# Nanobody substitutions against a nucleotidyltransferase domain protein

The target is a polymerase beta nucleotidyltransferase domain-containing protein from Desulfobacteraceae.

Target sequence: MSSAKDNALNKARKLIKLLNLNGIEVSEAYLFGSVTRGTAHNNSDIDIAIVSKNFTGIPFYDVQTISKYRRSIDLKLEVHPFSMDDILVDAPLFFIQIRNEGIRII

Starting nanobody, numbered sequentially along the chain: EVQLQESGGGLVQAGGSLRLSCAASGSISRFSRYGWYRQAPGKQREVVAVITRLGAIVYVDSVKGRFTISRDNAKNTVYLQMNSLKPEDTAVYYCNVGRGSYGRYQEWGKGTLVTVSS

The two are predicted to dock like this:
């Protein structure tokens, strides 16, 4: 039986593969939140940060871009898109914390 | 810090065209996003078009196929070509440059009025 963390990693990897296959180049990805702190349960969200050059940095549009791929895998996936341009220019504290404390997937 | 100045607004009949320009007082190359927003009387300001430094482009649905955003970093200028204008496009158009997630760093122009008569 896979742990909650292993289950989250498997779903995150499926999402990343699907995004890459559909022209959304994933340069970095991280799990964070309850799954990384060991407090996750069956109804917990799976928090994933995704860095891509194909994101605009406007969360409404970037979340919309990935919405159908998320739905095809698991509605509990909470995707936090980050524009590669934003993190190269001025990475926000939230992203820095994810990079330091999260589980890097790629 | 840069200052932005819009130009190219004015009165135009429906079906006509205008080209907006946004000149920056300095280099805009350090920003992540470059865009045009508009605000009609009594409405909230809305995004019209955004182009990123790495080339992603978004348009609001009502302008797709009619408006084209572009930029020229060497001239520190952002453009909006507006074709097939409609009375609904009447608004003050604002230039914006920004960086950082969640809109943390932004500079706004003063706006240029576009009026489209029927």
């Amino acid at each position: 039986m896979s742990s909650a963390k292993d289950n989250a990693l498997n779903k995150a990897r499926k999402l990343i593969k699907l995004l890459n296959l559909n022209g959304i180049e994933v340069s970095e990805a991280y799990l964070f939140g309850s799954v990384t702190r060991g407090t996750a349960h069956n109804n917990s969200d799976i928090d994933i940060a995704i860095v891509s050059k194909n994101f605009t940095g406007i969360p409404f549009y970037d979340v919309q871009t990935i919405s159908k791929y998320r739905r095809s895998i698991d509605l509990k996936l909470e995707v936090h898109p980050f524009s590669m341009d934003d993190i190269l220019v001025d990475a926000p504290l939230f992203f820095i914390q994810i990079r330091n404390e999260g589980i890097r997937i790629i | 810090e840069v200052q932005l100045q819009e130009s190219g607004g004015g009165l135009v009949q429906a079906g006509g065209s205008l080209r907006l320009s946004c000149a920056a007082s300095g280099s805009i190359s350090r920003f992540s996003r470059y865009g045009w927003y508009r605000q009609a009387p009594g409405k909230q300001r809305e995004v019209v078009a955004v182009i990123t430094r790495l080339g992603a482009i978004v348009y609001v649905d009502s302008v797709k196929g009619r408006f084209t955003i572009s930029r020229d970093n060497a001239k520190n200028t952002v453009y909006l070509q507006m074709n097939s204008l409609k009375p609904e496009d009447t608004a003050v158009y604002y230039c914006n440059v920004g960086r950082g997630s969640y809109g943390r760093y932004q500079e706004w122009g003063k706006g240029t009025l576009v009026t489209v008569s029927s």

All structures and effects on binding here are computed from a model's assessment of the interface, not measured.

## Around target Asp85 and Asp86

What happens with glutamate in place of the binder's Arg53 and arginine in place of its Tyr102?

Result: The mutant is a far poorer predicted binder than the starting design, and cannot be placed reliably on the target. Arg53 normally forms a salt bridge with target Asp85, which glutamate would plausibly repel. The aromatic ring that rests on target Pro59 is also gone.

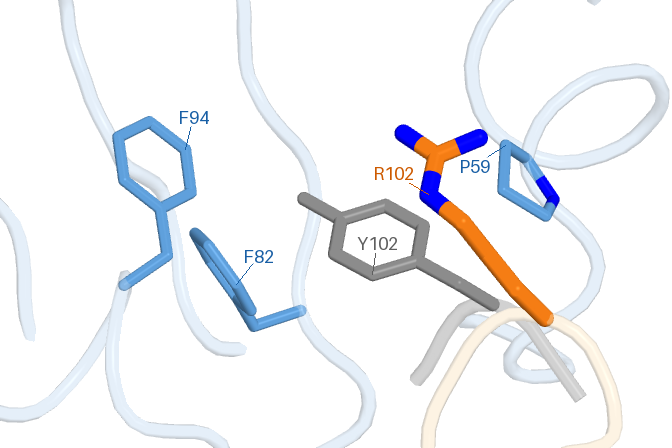
Arginine (new, orange) in place of Tyr102 (old, gray), overlaid on the earlier pose near target Pro59, Phe82 and Phe94 (blue). Dashes in these pictures mark polar contacts in a single prediction; some don't hold up in repeat predictions, and the text doesn't count them.

What about isoleucine in place of binder Thr52 and asparagine in place of Gly100?

Result: This too is a much poorer predicted binder, with an uncertain pose. In the starting design, Thr52 lies against target Thr56 and the Gly100 backbone hydrogen-bonds to target Asp86. Larger side chains may fit these spots badly.

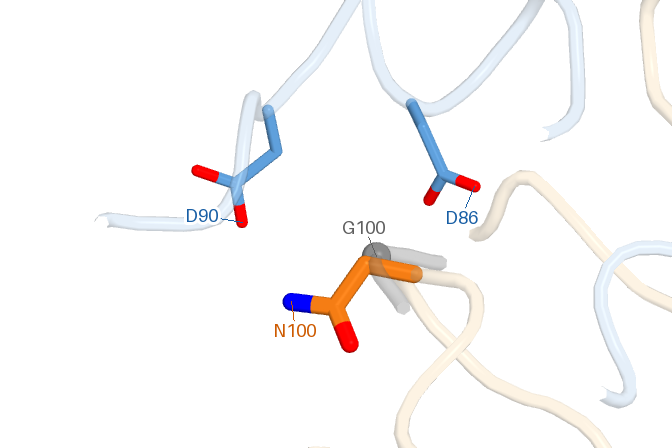
Asparagine in place of Gly100, near target Asp86 and Asp90.

How does the binder fare with lysine in place of Arg53 and leucine in place of Val58?

Result: It is a better predicted binder, and both substitutions are kept. Position 53 trades its salt bridge with target Asp85 for a backbone hydrogen bond. Binder Thr52 and the Leu54 backbone also gain bonds to that aspartate, while Ser32 loses one. Leu54 now reaches target Met84, and Leu58 stays against target Tyr61 but leaves Thr56. The reorganized bonding may explain the gain.

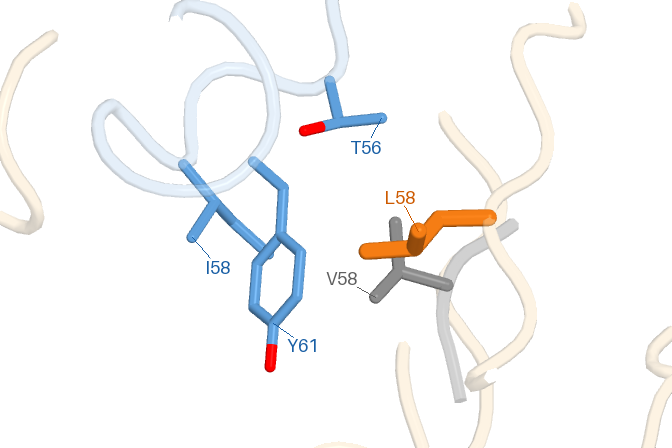
Leucine in place of Val58, near target Thr56, Ile58 and Tyr61.

What follows from arginine in place of binder Lys53 and alanine in place of Ser101?

Result: Predicted binding is about the same, and the best design so far stands. The salt bridge and Ser32's bond to target Asp85 return, while the bonds from Thr52 and Leu54 go, suggesting an even trade. Alanine meets target Pro92 as serine does.

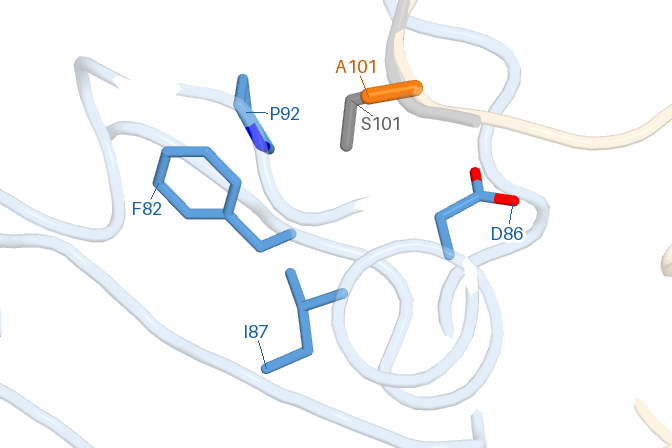
Alanine in place of Ser101, near target Phe82, Asp86, Ile87 and Pro92.

## CDR1 and its neighboring loops

What if the binder has glycine in place of Ser32 and valine in place of Gly100?

Result: It becomes a poorer predicted binder. Gly32 loses serine's hydrogen bond to target Asp86 and only grazes Asp85. Val100 keeps its backbone bond and nestles against target Gly57 and Asp86, but binder Ser101 leaves target Pro92. The losses seem to outweigh the added packing.

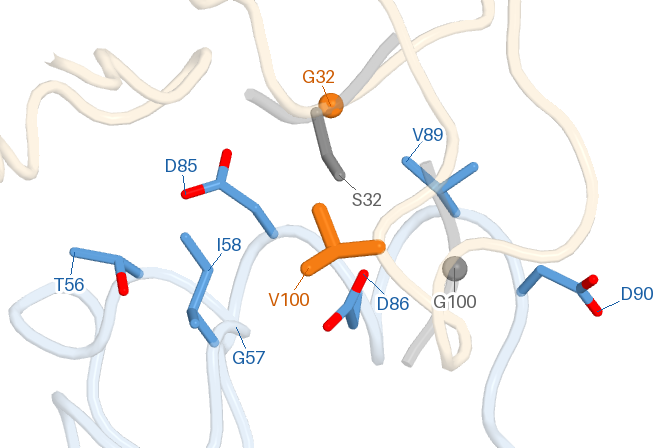
Valine in place of Gly100 and glycine in place of Ser32, near target Gly57, Asp85 and Asp86.

And with leucine in place of both Ser32 and Ala56 of the binder?

Result: A far poorer predicted binder emerges, without a dependable pose. Leucine's side chain cannot hydrogen-bond to target Asp86, and it may crowd the spot where Ala56 meets target Asn54.

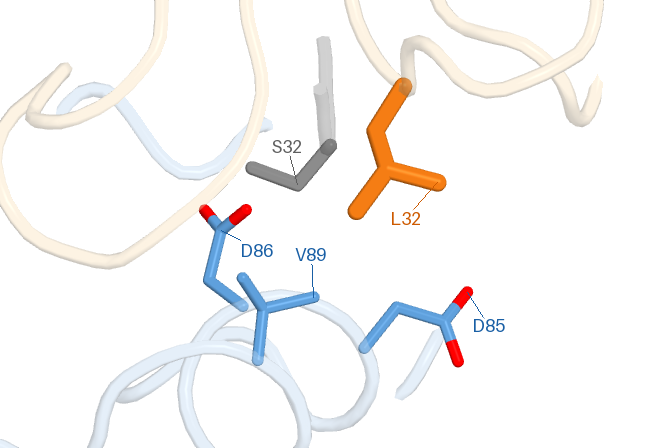
Leucine in place of Ser32, near target Asp85, Asp86 and Val89.

## CDR2 along the target's Lys53–Thr56 loop

What comes of tryptophan in place of binder Thr52 and aspartate in place of Leu54?

Result: The pair makes a much poorer predicted binder, whose placement is unresolved. Both original residues touch and hydrogen-bond to target Asp85. Tryptophan may be too bulky there, and aspartate would bring like charges together.

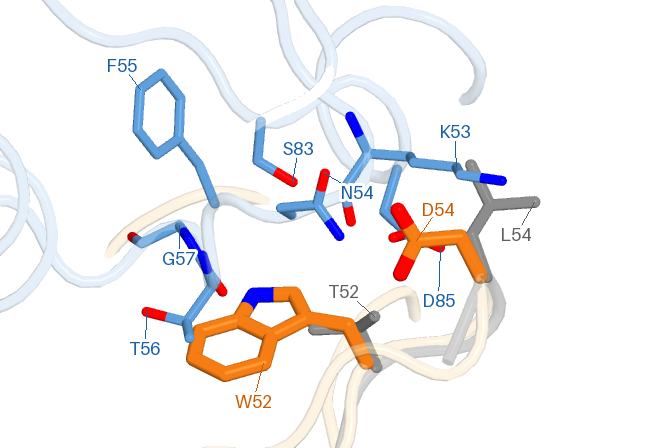
Tryptophan in place of Thr52 and aspartate in place of Leu54, overlaid on the earlier pose near target Lys53, Thr56 and Asp85.

How about lysine in place of binder Leu54 and methionine in place of Leu58?

Result: Predicted binding is far poorer, and no clear complex forms. Leu54 rests against target Lys53, Met84 and Asp85, and Leu58 against target Tyr61. A charged or more flexible chain may reproduce that packing poorly.

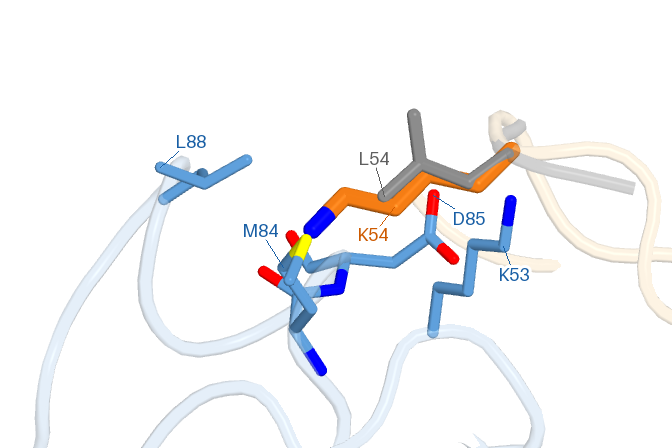
Lysine in place of Leu54, near target Lys53, Met84, Asp85 and Leu88.

What does leucine in place of binder Ala56 do alongside valine in place of Leu58?

Result: It gives a much poorer predicted binder with no trustworthy pose. Valine already reaches target Tyr61 in the starting design, so crowding by Leu56 near target Asn54 is the likelier cause, though it is not isolated.

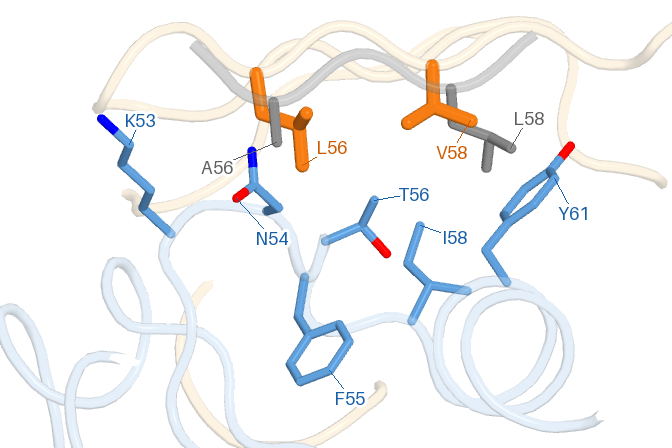
Leucine in place of Ala56 and valine in place of Leu58, near target Asn54, Thr56 and Tyr61.

What about valine in place of binder Thr52 and asparagine in place of Arg99?

Result: This is a far poorer predicted binder, and its position is uncertain. Valine matches threonine's shape but has no hydroxyl to offer target Asp85. Asparagine may be too short to copy Arg99's contact with target Val89.

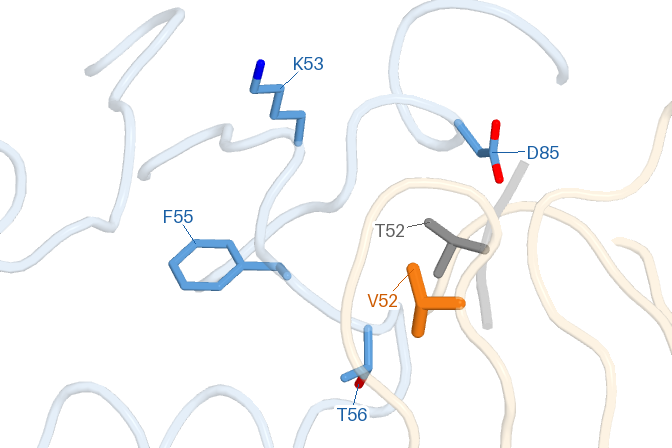
Valine in place of Thr52, near target Phe55, Thr56 and Asp85.

How does the binder respond to lysine in place of Ala56 and histidine in place of Arg104?

Result: It is a much poorer predicted binder that the model cannot firmly place. Mostly neutral histidine would probably give up Arg104's salt bridge with target Asp90, and lysine needs more room than alanine beside target Asn54.

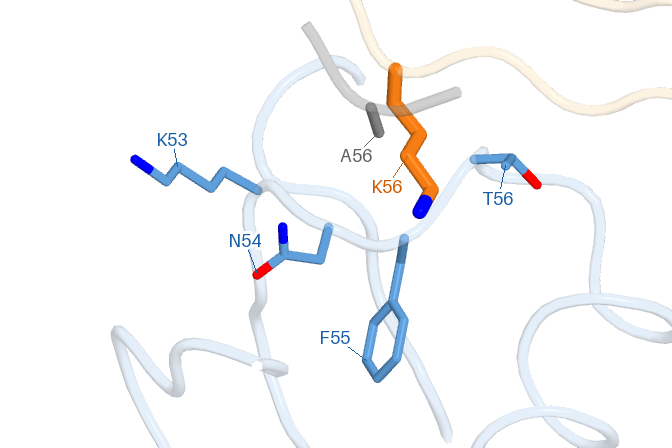
Lysine in place of Ala56, near target Lys53, Asn54 and Thr56.

## The target's Asp85–Pro92 stretch

What happens with alanine in place of binder Ser101 and asparagine in place of Tyr105?

Result: The mutant is a far better predicted binder and becomes the best design so far. Tyr105 has no steady partner, whereas Asn105 hydrogen-bonds to target Asp90. Ala101 only brushes target Pro92, but Ser32 gains contact with target Val89, and Tyr102 with target Ile58. Ala101 also appears in the earlier neutral pair, which hints at Asn105 as the cause without proving it.

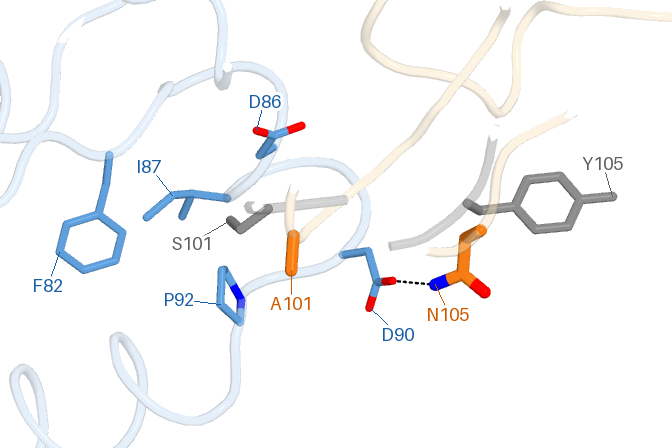
Alanine in place of Ser101 and asparagine in place of Tyr105, near target Asp86, Asp90 and Pro92.

What if this binder takes leucine in place of Ser32 and valine in place of Leu58?

Result: Predicted binding is far poorer. Leu32 still touches target Asp85 and Val89 but loses the bond to Asp86, while Val58 meets target Thr56 and Tyr61. Binder Lys53 loses its bond to target Asp85, and Arg99 leaves target Val89. Gains elsewhere, including Arg104's salt bridge with target Asp90, apparently do not compensate.

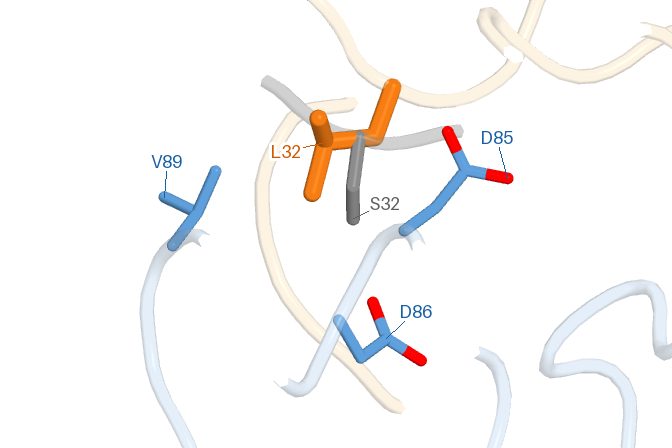
Leucine in place of Ser32, beside target Asp85, Asp86 and Val89.

What follows from aspartate in place of binder Ser32 and phenylalanine in place of Tyr102?

Result: A much poorer predicted binder results, with no settled pose. Asp32 would face target Asp85 and Asp86, making repulsion plausible. Phenylalanine retains a ring for target Ile58 and Pro59, though the missing hydroxyl could matter.

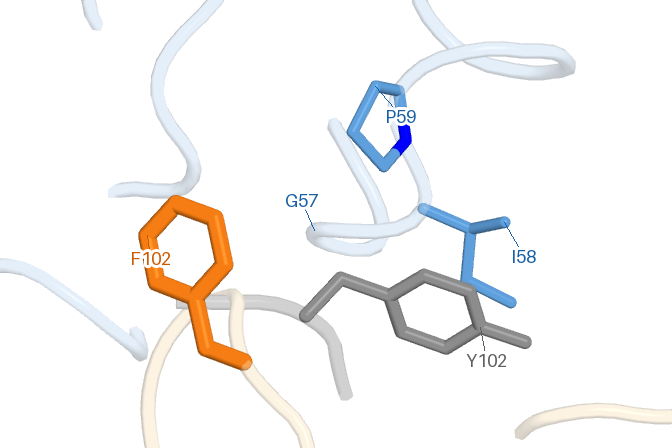
Phenylalanine in place of Tyr102, overlaid on the earlier pose near target Gly57, Ile58 and Pro59.

How about arginine in place of binder Ser32 and serine in place of Lys53?

Result: This is a better predicted binder, and both substitutions carry forward. Arg32 forms a salt bridge with target Asp85 and hydrogen-bonds to its backbone, while Ser53 hardly reaches it. Binder Arg33 gains a bond to the backbone of target Thr56. These gains seem to outweigh the hydrogen bonds lost from binder positions 32 and 100 to target Asp86, 53 to Asp85, and 105 to Asp90.

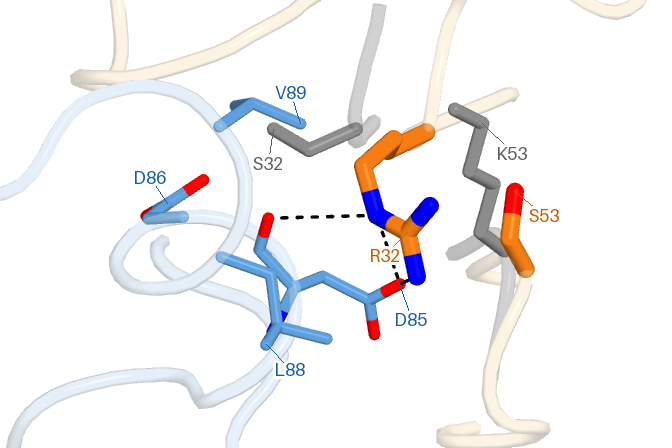
Arginine in place of Ser32 and serine in place of Lys53, near target Asp85, Asp86 and Val89.

## Binder position 56 and the CDR3 loop

What comes of lysine in place of binder Arg32 and threonine in place of Ala56?

Result: The mutant is a far poorer predicted binder and lacks a reliable pose. Lysine keeps the charge but may not match arginine's hold on both the side chain and backbone of target Asp85. Branched threonine may crowd target Asn54 and Thr56.

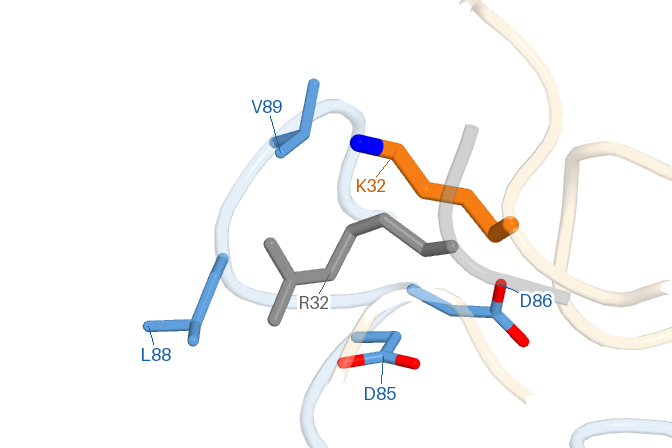
Lysine in place of Arg32, near target Asp85, Asp86 and Val89.

And glutamate in place of binder Gly100, with glycine in place of Ala101?

Result: Predicted binding is much poorer, and the arrangement is unclear. Both original residues only skim the target, so lost contacts explain little. Glutamate may be repelled by target Asp86 and Asp90, and glycine may loosen the loop.

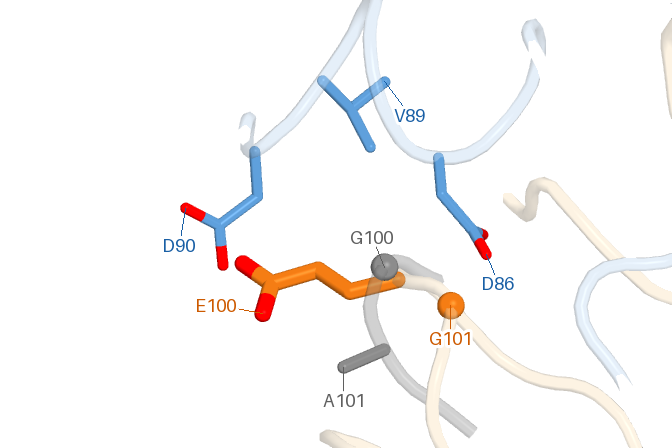
Glutamate in place of Gly100 and glycine in place of Ala101, overlaid on the earlier pose near target Asp86, Val89 and Asp90.

How does the binder fare with proline in place of Thr52 and glutamate in place of Tyr102?

Result: It is a far poorer predicted binder with no convincing placement. Proline has no hydroxyl for target Asp85 and may distort CDR2. Glutamate is probably a poor substitute for a ring against the target's nonpolar Ile58 and Pro59.

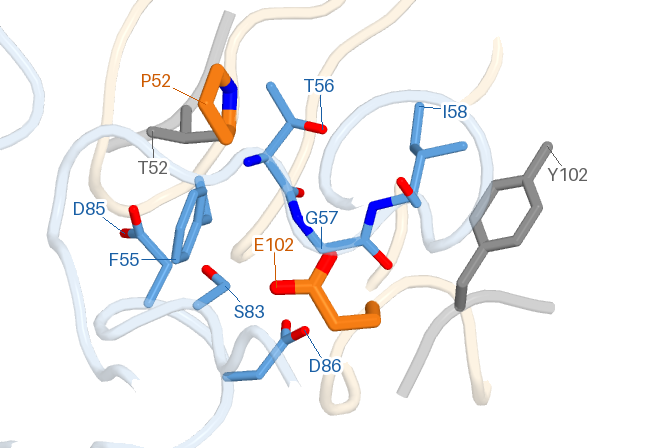
Glutamate in place of Tyr102 and proline in place of Thr52, overlaid on the earlier pose near target Thr56, Ile58 and Asp85.

What about tyrosine in place of binder Ala56 and histidine in place of Gly100?

Result: Together they make a much poorer predicted binder, whose pose is in doubt. Rings may not fit where Ala56 meets target Asn54 and Thr56, or where Gly100 passes target Asp86 and Val89.

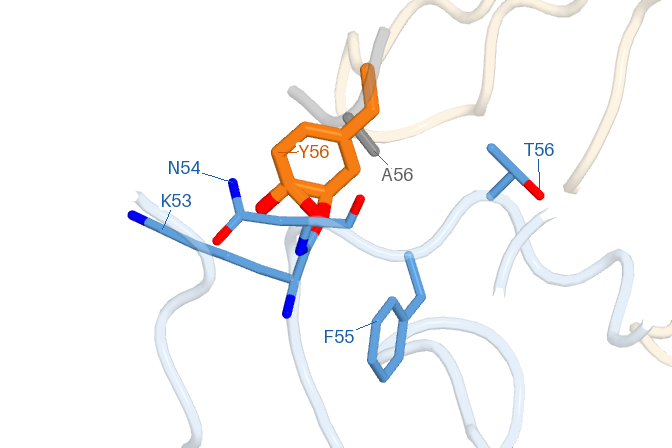
Tyrosine in place of Ala56, near target Lys53, Asn54, Phe55 and Thr56.

## The whole interface

The best design overall, a far better predicted binder than the start, carries Arg32, Ser53, Leu58, Ala101 and Asn105. Its interface is modelled with confidence.

Final sequence: EVQLQESGGGLVQAGGSLRLSCAASGSISRFRRYGWYRQAPGKQREVVAVITSLGAILYVDSVKGRFTISRDNAKNTVYLQMNSLKPEDTAVYYCNVGRGAYGRNQEWGKGTLVTVSS

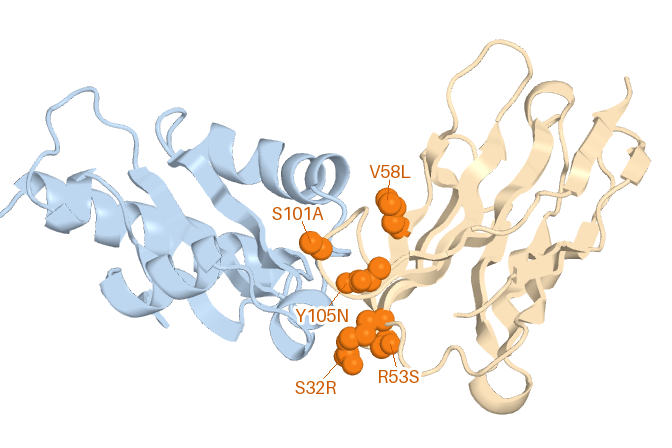
The final complex, with the target pale blue, the binder pale orange and side chains that differ from the start as orange spheres.

What does this target want from a binder?

The predictions favor positive charge and hydrogen-bond donors facing the target's Asp85 and Asp86. Binder Arg32 and Arg33 supply the salt bridges, supported by Thr52 and the Leu54 backbone. Around them, the models favor nonpolar packing: binder Leu54 on target Met84, Val47 and Leu58 on target Tyr61, Val50 on target Ile58, Tyr102 on target Ile58 and Pro59, and the long Arg99 chain on target Val89. Alanine at binder position 101 and asparagine at 105 are favored together, although the final contacts do not explain why.

The predictions disfavor new acidic residues on this binding face, larger side chains at binder Ala56 or Gly100, and replacing Thr52, Leu54 or Tyr102. Even lysine may not stand in for Arg32. Because substitutions always come in pairs here, each single-position preference remains an inference.